Biochemist: A tryptophan sits among the strands of this site on ModF, a putative molybdenum transport ATP-binding protein from Gammaproteobacteria.

The target sequence is: MSSLHISQGTFRLSDTRTLTIADLTIRAGESWAFVGTNGSGKSALARALAGELPLLKGEYQSDFTRLTRLSFEQLQKLVSDEWQRNNTDLLSPGEEDTGRTTAEIIQDEVKDPARCQRLAERFGITALLNRRFKYLSTGETRKTLLCQALMSEPELLILDEPFDGLDVQSRAQLAALLESLNQQGYTLVLVP

The starting 64-residue minibinder is: QIKITSGKYLSEEELKKKAKELLKEFKKEYGDYFKNIRILAFASDDDDDDDDLFIFAKYEFINN

In silico complex, binder last:
Amino acid sequence: MSSLHISQGTFRLSDTRTLTIADLTIRAGESWAFVGTNGSGKSALARALAGELPLLKGEYQSDFTRLTRLSFEQLQKLVSDEWQRNNTDLLSPGEEDTGRTTAEIIQDEVKDPARCQRLAERFGITALLNRRFKYLSTGETRKTLLCQALMSEPELLILDEPFDGLDVQSRAQLAALLESLNQQGYTLVLVP
Amino acid sequence: QIKITSGKYLSEEELKKKAKELLKEFKKEYGDYFKNIRILAFASDDDDDDDDLFIFAKYEFINN
Repeated sequence: MSSLHISQGTFRLSDTRTLTIADLTIRAGESWAFVGTNGSGKSALARALAGELPLLKGEYQSDFTRLTRLSFEQLQKLVSDEWQRNNTDLLSPGEEDTGRTTAEIIQDEVKDPARCQRLAERFGITALLNRRFKYLSTGETRKTLLCQALMSEPELLILDEPFDGLDVQSRAQLAALLESLNQQGYTLVLVP
Repeated sequence: QIKITSGKYLSEEELKKKAKELLKEFKKEYGDYFKNIRILAFASDDDDDDDDLFIFAKYEFINN
């Protein structure tokens, strides 16, 4: 059974900042939340848990074979990159928008149309698959990125600010989807 | 006791107080979706003037 263990881990954030995690064990199938004050510290913690930061002291050990971290910054960067792909600010009348469709974004790393279709149905975004990703709402882009992450079948999924920007109905829908994933055996870490 | 910056520690009472405040905010925001929230671990970052305290809490989805 896969686990992630940190014992008095001190991680480097910058030349002047560190993050210390005292003792933490996350086991396969668990659901965890990181609860803290606002600021960049939440994203730093998500990165430390993902093994993305240098360890200065203590121990970090993980035998999760596939770990995926999704953040709100990654979502915004992807949307910005799609707008920049064809310089839509410079489009003349009649020029085609060459941005990627939702289905293409979901299949960015793993090309499997049948899996893409099944995930889209599960997340309620089937109607969006042929639409340009960059025109989607915040809730729609978040569901799209979750589908993209699930294409590789991760064992541990770290979600950084997953509810940010969602209205009450969209938050409830996301919570139900996350519950469904946990019931299937996914290990979830939320940094809300 | 947890080291939150170089040479700085929080007492057990200070940690309990901070944890209660953070959990109260979390339950206010997300209590419709999660239950049985239990504190299991702590983390901190340092900066020039202030430290941030973070708690790890294990939870269950409300419909479990």

How do they meet?

Structural biologist: Every structure and outcome here is computed, with no experimental check. Two binder strands pair with target strands, while a binder helix covers a largely hydrophobic patch. Each trial is compared with the baseline, the best design so far.

Biochemist: The first trial combines Y33->E, F54->Y, K58->S and F61->K. What happens?

Structural biologist: On the target, Y33 touches R171, A172 and A175; F54 meets F34, G36 and G41; K58 lies against W32 and salt-bridges E30; and F61 contacts L178, E179, N182 and L188. Predicted binding is greatly reduced, and the binder has no reliable placement. Replacing two aromatics with charges may cost hydrophobic contact, but no substitution is isolated.

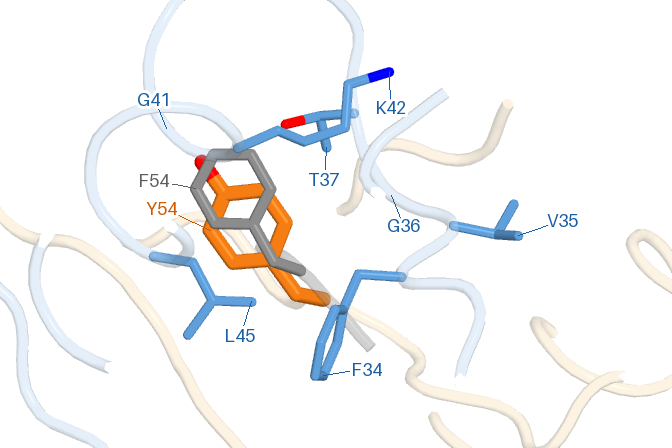
Binder F54->Y, with the old side chain gray, the new one orange, and target residues including F34, G36 and G41 blue. Only one of the repeated predictions is pictured each time, with dashes for its possible hydrogen bonds; some don't hold up in repeat predictions, and the text doesn't count them.

Biochemist: What about F56->Y alone?

Structural biologist: F56, on the second strand, nestles among target L24, W32, F34, L45 and L49. Tyrosine comes out behind in the prediction. The pose is uncertain, but such greasy surroundings probably offer a hydroxyl little compensation for losing water.

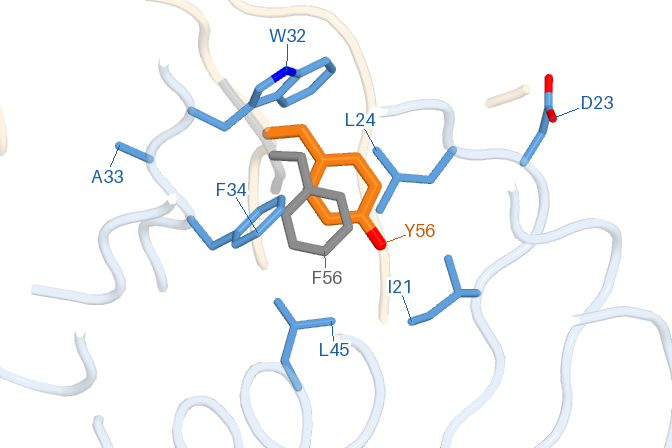
Binder F56->Y with target L24, W32, F34 and L45.

Biochemist: And K3->S, F42->N, F56->V and Y59->T together?

Structural biologist: K3 has no steady partner, F42 pairs with the target's A22 backbone, and F56 fills its hydrophobic pocket. Y59 pairs with target S31 and covers W32, A33 and L190. The set underperforms in silico. N42 loses its pairing, V56 reaches only target W32 and F34, and T59 just hydrogen-bonds to S31. Shrinking the aromatics likely leaves too much surface uncovered.

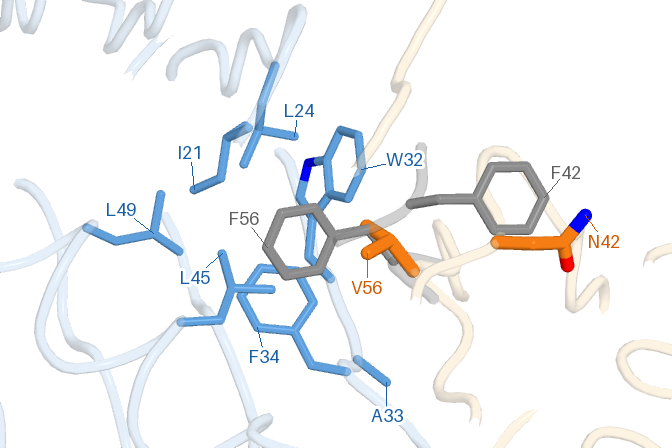
Binder F56->V and F42->N with target I21, L24, W32 and F34.

Biochemist: How does S44->N fare?

Structural biologist: S44, on the first strand, shares a backbone hydrogen bond with target T20. The substitution is computed to be unfavorable. N44 only grazes target L19 and T20, and binder A43 loses target I21. Asparagine's low preference for strands may loosen the pairing.

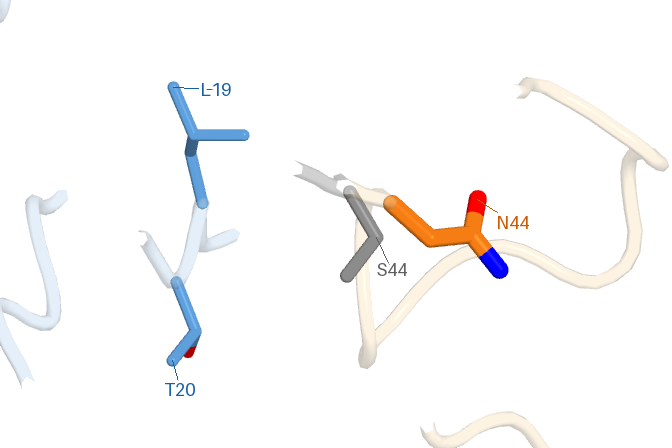
Binder S44->N beside target L19 and T20.

Biochemist: What does L53->I do?

Structural biologist: L53, on the second strand, merely brushes target V35, G36 and T37. Predicted binding is reduced. I53 is just as peripheral. Elsewhere, binder K3 and N63 gain polar contacts with target D23 and E179, while binder F34 loses target F163. These shifts offer no clear explanation.

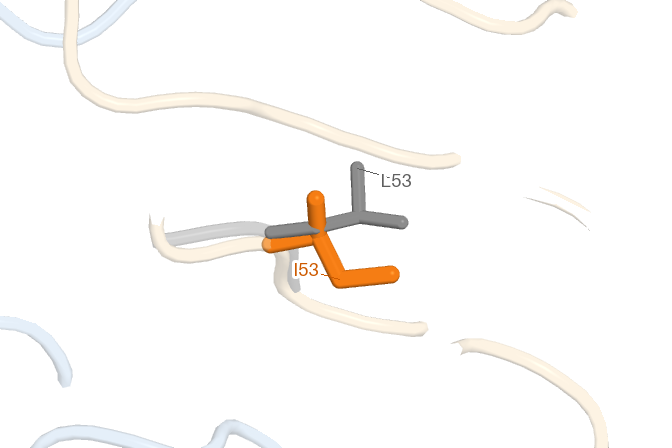
Binder L53->I, with no target residue near enough to draw.

Biochemist: Next come E29->Y, F42->L, D45->F and Y59->W.

Structural biologist: E29 and D45 form salt bridges with target R171 and R17, while F42 and Y59 pair with target A22 and S31. This combination falls behind in the prediction, without a dependable pose. Removing both acids could matter, as could crowding at binder position 59.

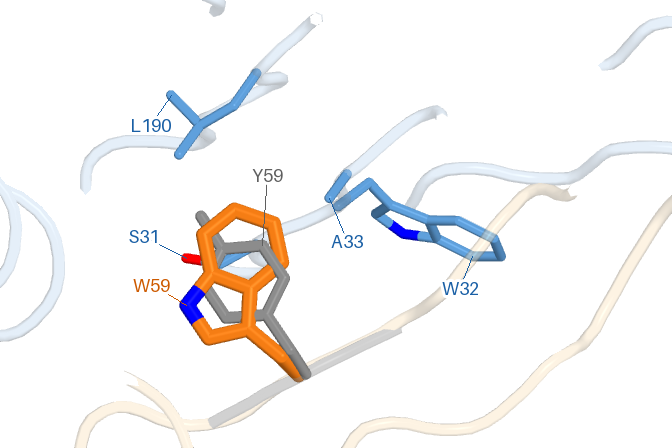
Binder Y59->W with target S31, W32, A33 and L190.

Biochemist: What of A41->S, D46->Y, F54->Y and K58->L?

Structural biologist: A41 touches target L24, D46 hydrogen-bonds to target T18, F54 lies over the target's G36 and G41, and K58 bridges to target E30. The variant underperforms in silico. S41 adds a hydrogen bond to the target's D23 backbone, Y46 keeps only backbone pairing, Y54 trades target F34 for K42 and L45, and L58 keeps the packing without the salt bridge. With gains and losses mixed, the cause is unclear.

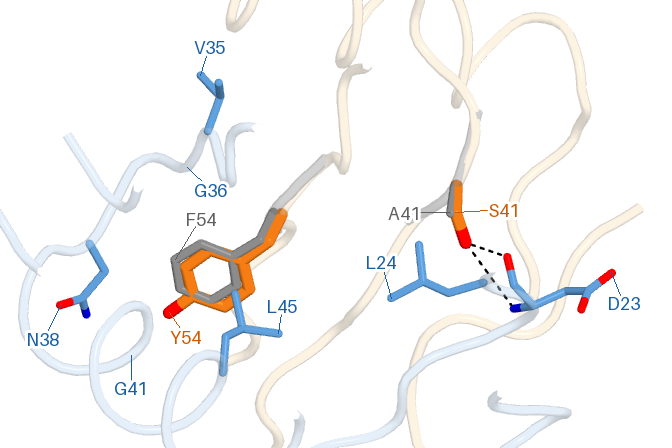
Binder F54->Y and A41->S with target D23, L24, G36, G41 and L45.

Biochemist: And D46->S, D51->E, K58->L and Y59->F?

Structural biologist: D51 has no lasting contact; the others meet target T18, E30 and the S31 to A33 stretch, as before. Predicted binding is improved, and all four substitutions enter the baseline. S46 keeps the backbone pairing, E51 stays free, L58 rests against target E30 and W32, and F59 preserves tyrosine's contacts. Binder N63 gains a hydrogen bond to target E179. A less polar strand may suit the surface around W32, though no single substitution can take the credit.

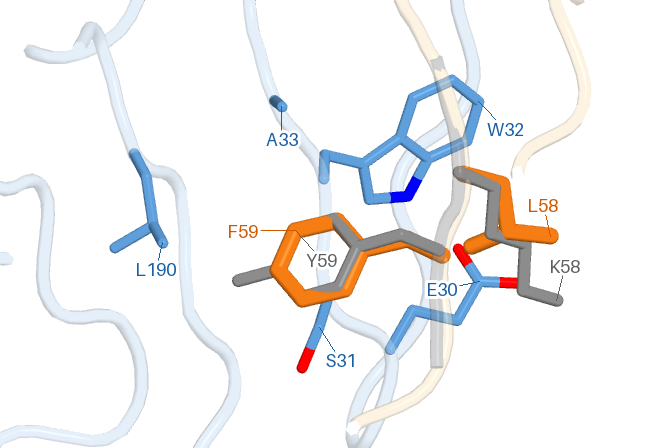
Binder Y59->F and K58->L with target E30, S31, W32, A33 and L190.

Biochemist: From that baseline, what does I55->W give?

Structural biologist: I55 meets target V35 through both backbone and side chain. Tryptophan comes out far behind in the prediction. The backbone bond survives, but the packing goes, and binder F26 loses target P192. The bulky ring may displace the binder's helix.

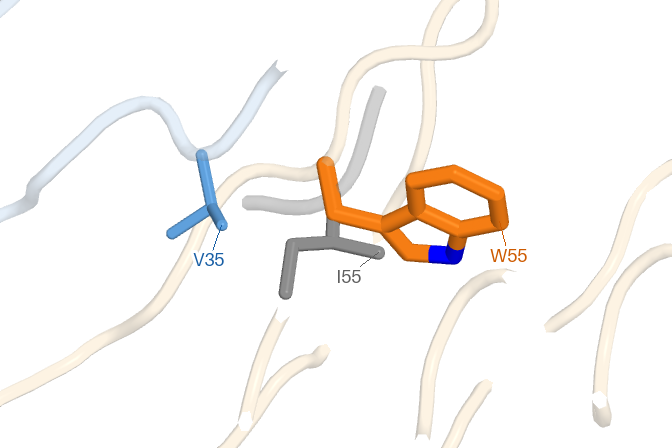
Binder I55->W beside target V35.

Biochemist: How about L40->I, S44->A, S46->Y and F54->Y?

Structural biologist: L40 touches target W32, the serines pair with target T20 and T18, and F54 now contacts target V35, G36, G41, K42 and L45. The set is computed to be strongly unfavorable. I40 and Y54 keep most of that packing, but A44 and Y46 lose their backbone bonds, suggesting that the first strand peels away.

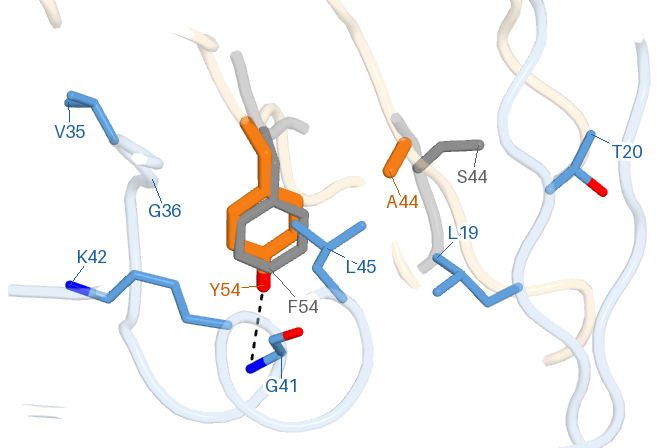
Binder F54->Y and S44->A with target L19, T20, G36, K42 and L45.

Biochemist: What happens with D47->S?

Structural biologist: D47, on the first strand, leans against target R17. Predicted binding is reduced. Serine hardly reaches the arginine, so a longer, negatively charged side chain probably suits that positive neighbor better.

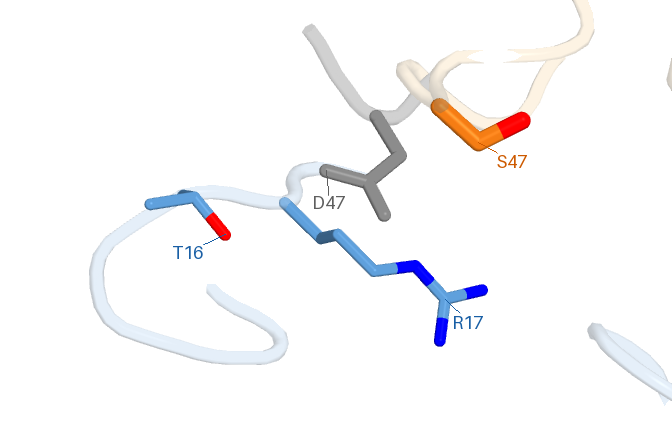
Binder D47->S beside target T16 and R17.

Biochemist: And F56->I?

Structural biologist: In this baseline, F56 contacts target I21, L24, W32, F34 and L45. Isoleucine underperforms by a wide margin in silico. It misses I21 and L24, and binder S44 loses its pairing with target T20. Taken with the tyrosine and valine trials, this suggests a pocket that prefers a large, wholly nonpolar ring.

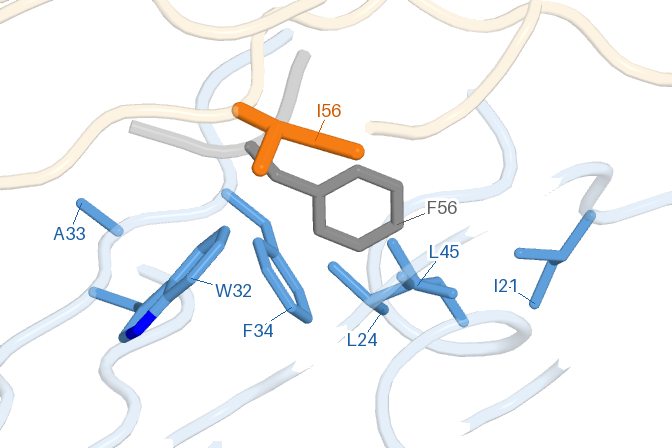
Binder F56->I with target I21, L24, W32, F34 and L45.

Biochemist: In the helix, what does Y33->Q do?

Structural biologist: Y33 lies along a target helix, by R171, A172 and A175. Predicted binding is sharply reduced, and no trustworthy pose emerges. A broad ring presumably covers those small alanines in a way that flexible, polar glutamine cannot, which also fits the earlier trial containing glutamate.

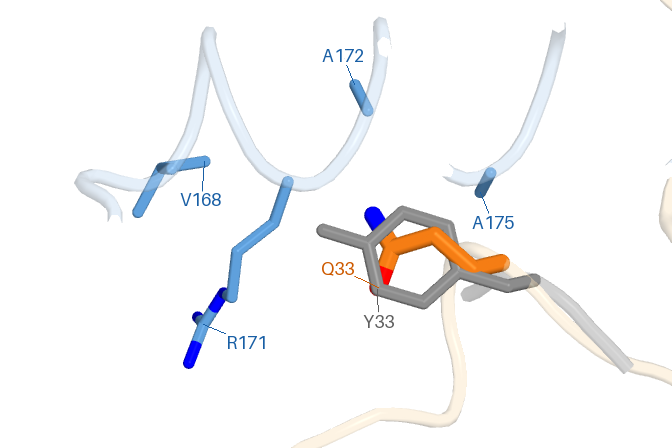
Binder Y33->Q with target V168, R171, A172 and A175.

Biochemist: And Y30->N, one turn away?

Structural biologist: Y30 rests against target F163 and P192. Asparagine is computed to be highly unfavorable. It hydrogen-bonds to target R171 instead, and binder E29 loses its salt bridge to that arginine. The new bond seems a poor exchange for aromatic packing and a charge pair.

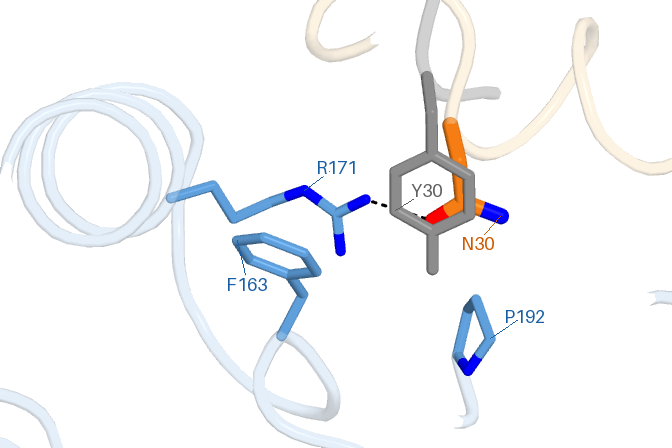
Binder Y30->N with target F163, R171 and P192.

Biochemist: How does A43->E turn out?

Structural biologist: A43, on the first strand, touches target I21. Glutamate lands far behind in the prediction. It finds no stable partner, binder S44 and S46 lose their backbone bonds, and the salt bridge to target R17 passes from binder D45 to D48. A long, charged side chain facing isoleucine probably pushes the strand out of alignment.

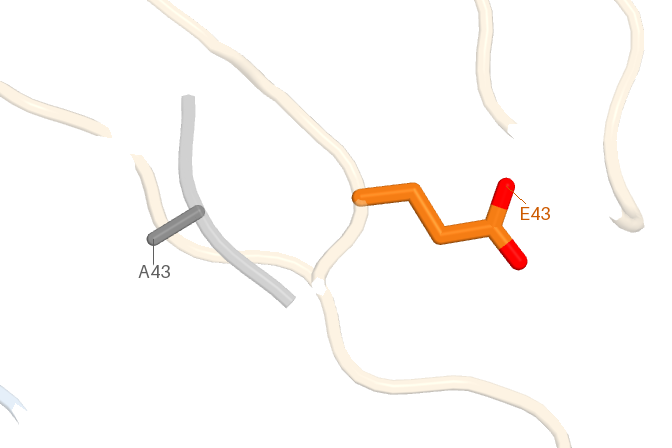
Binder A43->E, with the old binder laid onto the new pose and no target residue near enough to draw.

Biochemist: What about L53->I on the present baseline?

Structural biologist: Here L53 only skims target V35 and G36. Isoleucine comes out ahead in the prediction and joins the baseline. Its contacts are equally faint and do not explain the gain. Since the same substitution falls behind on the starting design, its effect appears to depend on the surrounding sequence.

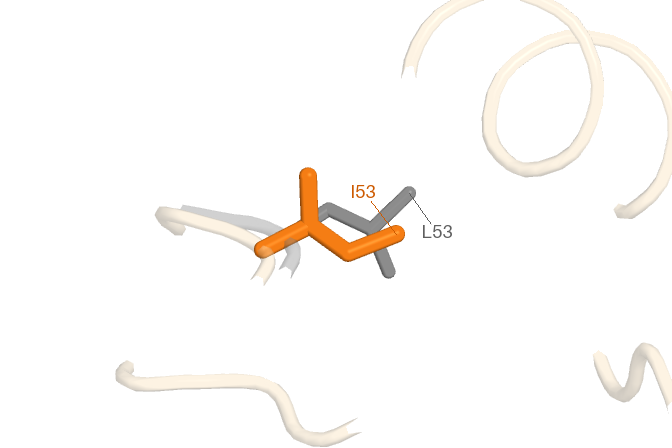
Binder L53->I, with no target residue close enough to show.

Biochemist: And L58->W?

Structural biologist: L58 sits against target E30 and W32. Predicted binding is essentially unchanged, so leucine stays. Tryptophan has the same partners, and binder F54 picks up target L19. The position seems to have room for extra bulk without rewarding it.

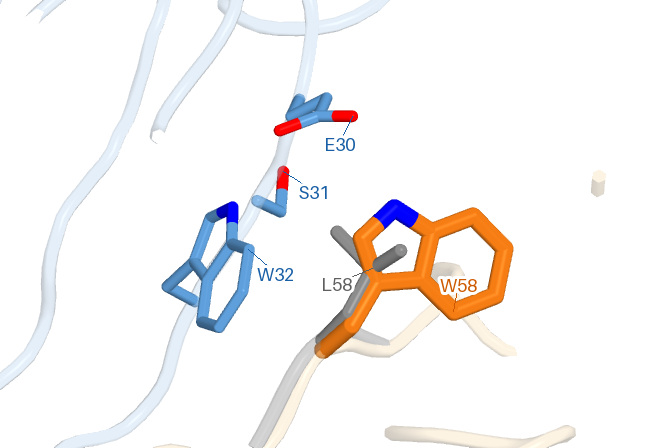
Binder L58->W with target E30, S31 and W32.

Biochemist: What does A57->L do?

Structural biologist: A57, on the second strand, pairs with the backbone of target A33. Leucine outperforms it in silico and is carried forward. It keeps that bond and reaches target V35, while binder I55 gives up its packing there. The longer side chain may fill the space beside the valine more effectively.

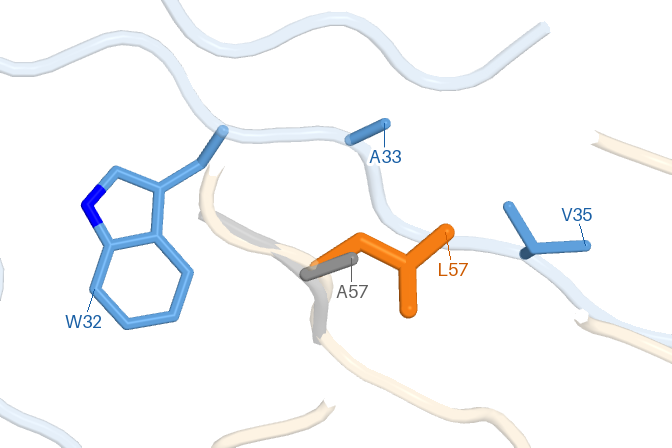
Binder A57->L with target W32, A33 and V35.

Biochemist: Which design is best overall?

Structural biologist: The one carrying D46->S, D51->E, L53->I, A57->L, K58->L and Y59->F. It comes out far ahead of the start in the prediction, with a confidently modelled interface.

Its sequence is: QIKITSGKYLSEEELKKKAKELLKEFKKEYGDYFKNIRILAFASDSDDDDEDIFIFLLFEFINN

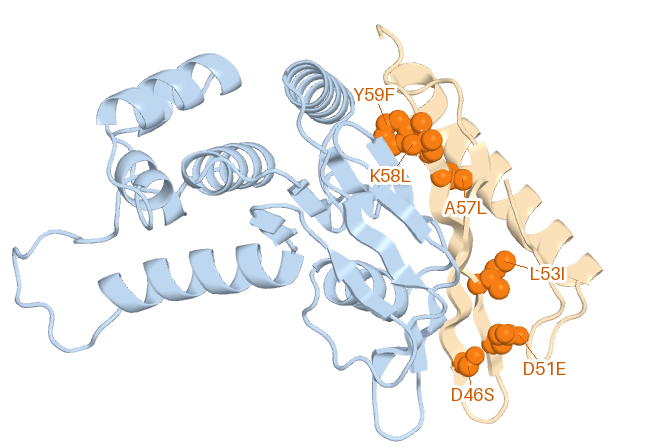
The final complex, with the target pale blue, the binder pale orange and side chains that differ from the start as orange spheres.

Biochemist: So what does this target want from a binder?

Structural biologist: The predictions favor two paired strands supported by hydrophobic side chains. Along target T18 to A22, they favor a small residue at binder position 43, serine at 44, and acids at 45 and 47 near target R17. Along target S31 to V35, they favor isoleucine at binder position 55, phenylalanine in the pocket at 56, and leucine at 57, while 58 accepts leucine or tryptophan. In the binder's helix, they favor aromatics at 30, against target F163 and P192, and at 33, over target A172 and A175. Binder F54, F59 and F61 also pack broadly, though none of them, nor D45, is varied alone.

The predictions argue against a hydroxyl or a smaller side chain at binder position 56, a bulky ring at 55, polar replacements for the helix tyrosines, and anything that unpairs the first strand, such as glutamate facing target I21.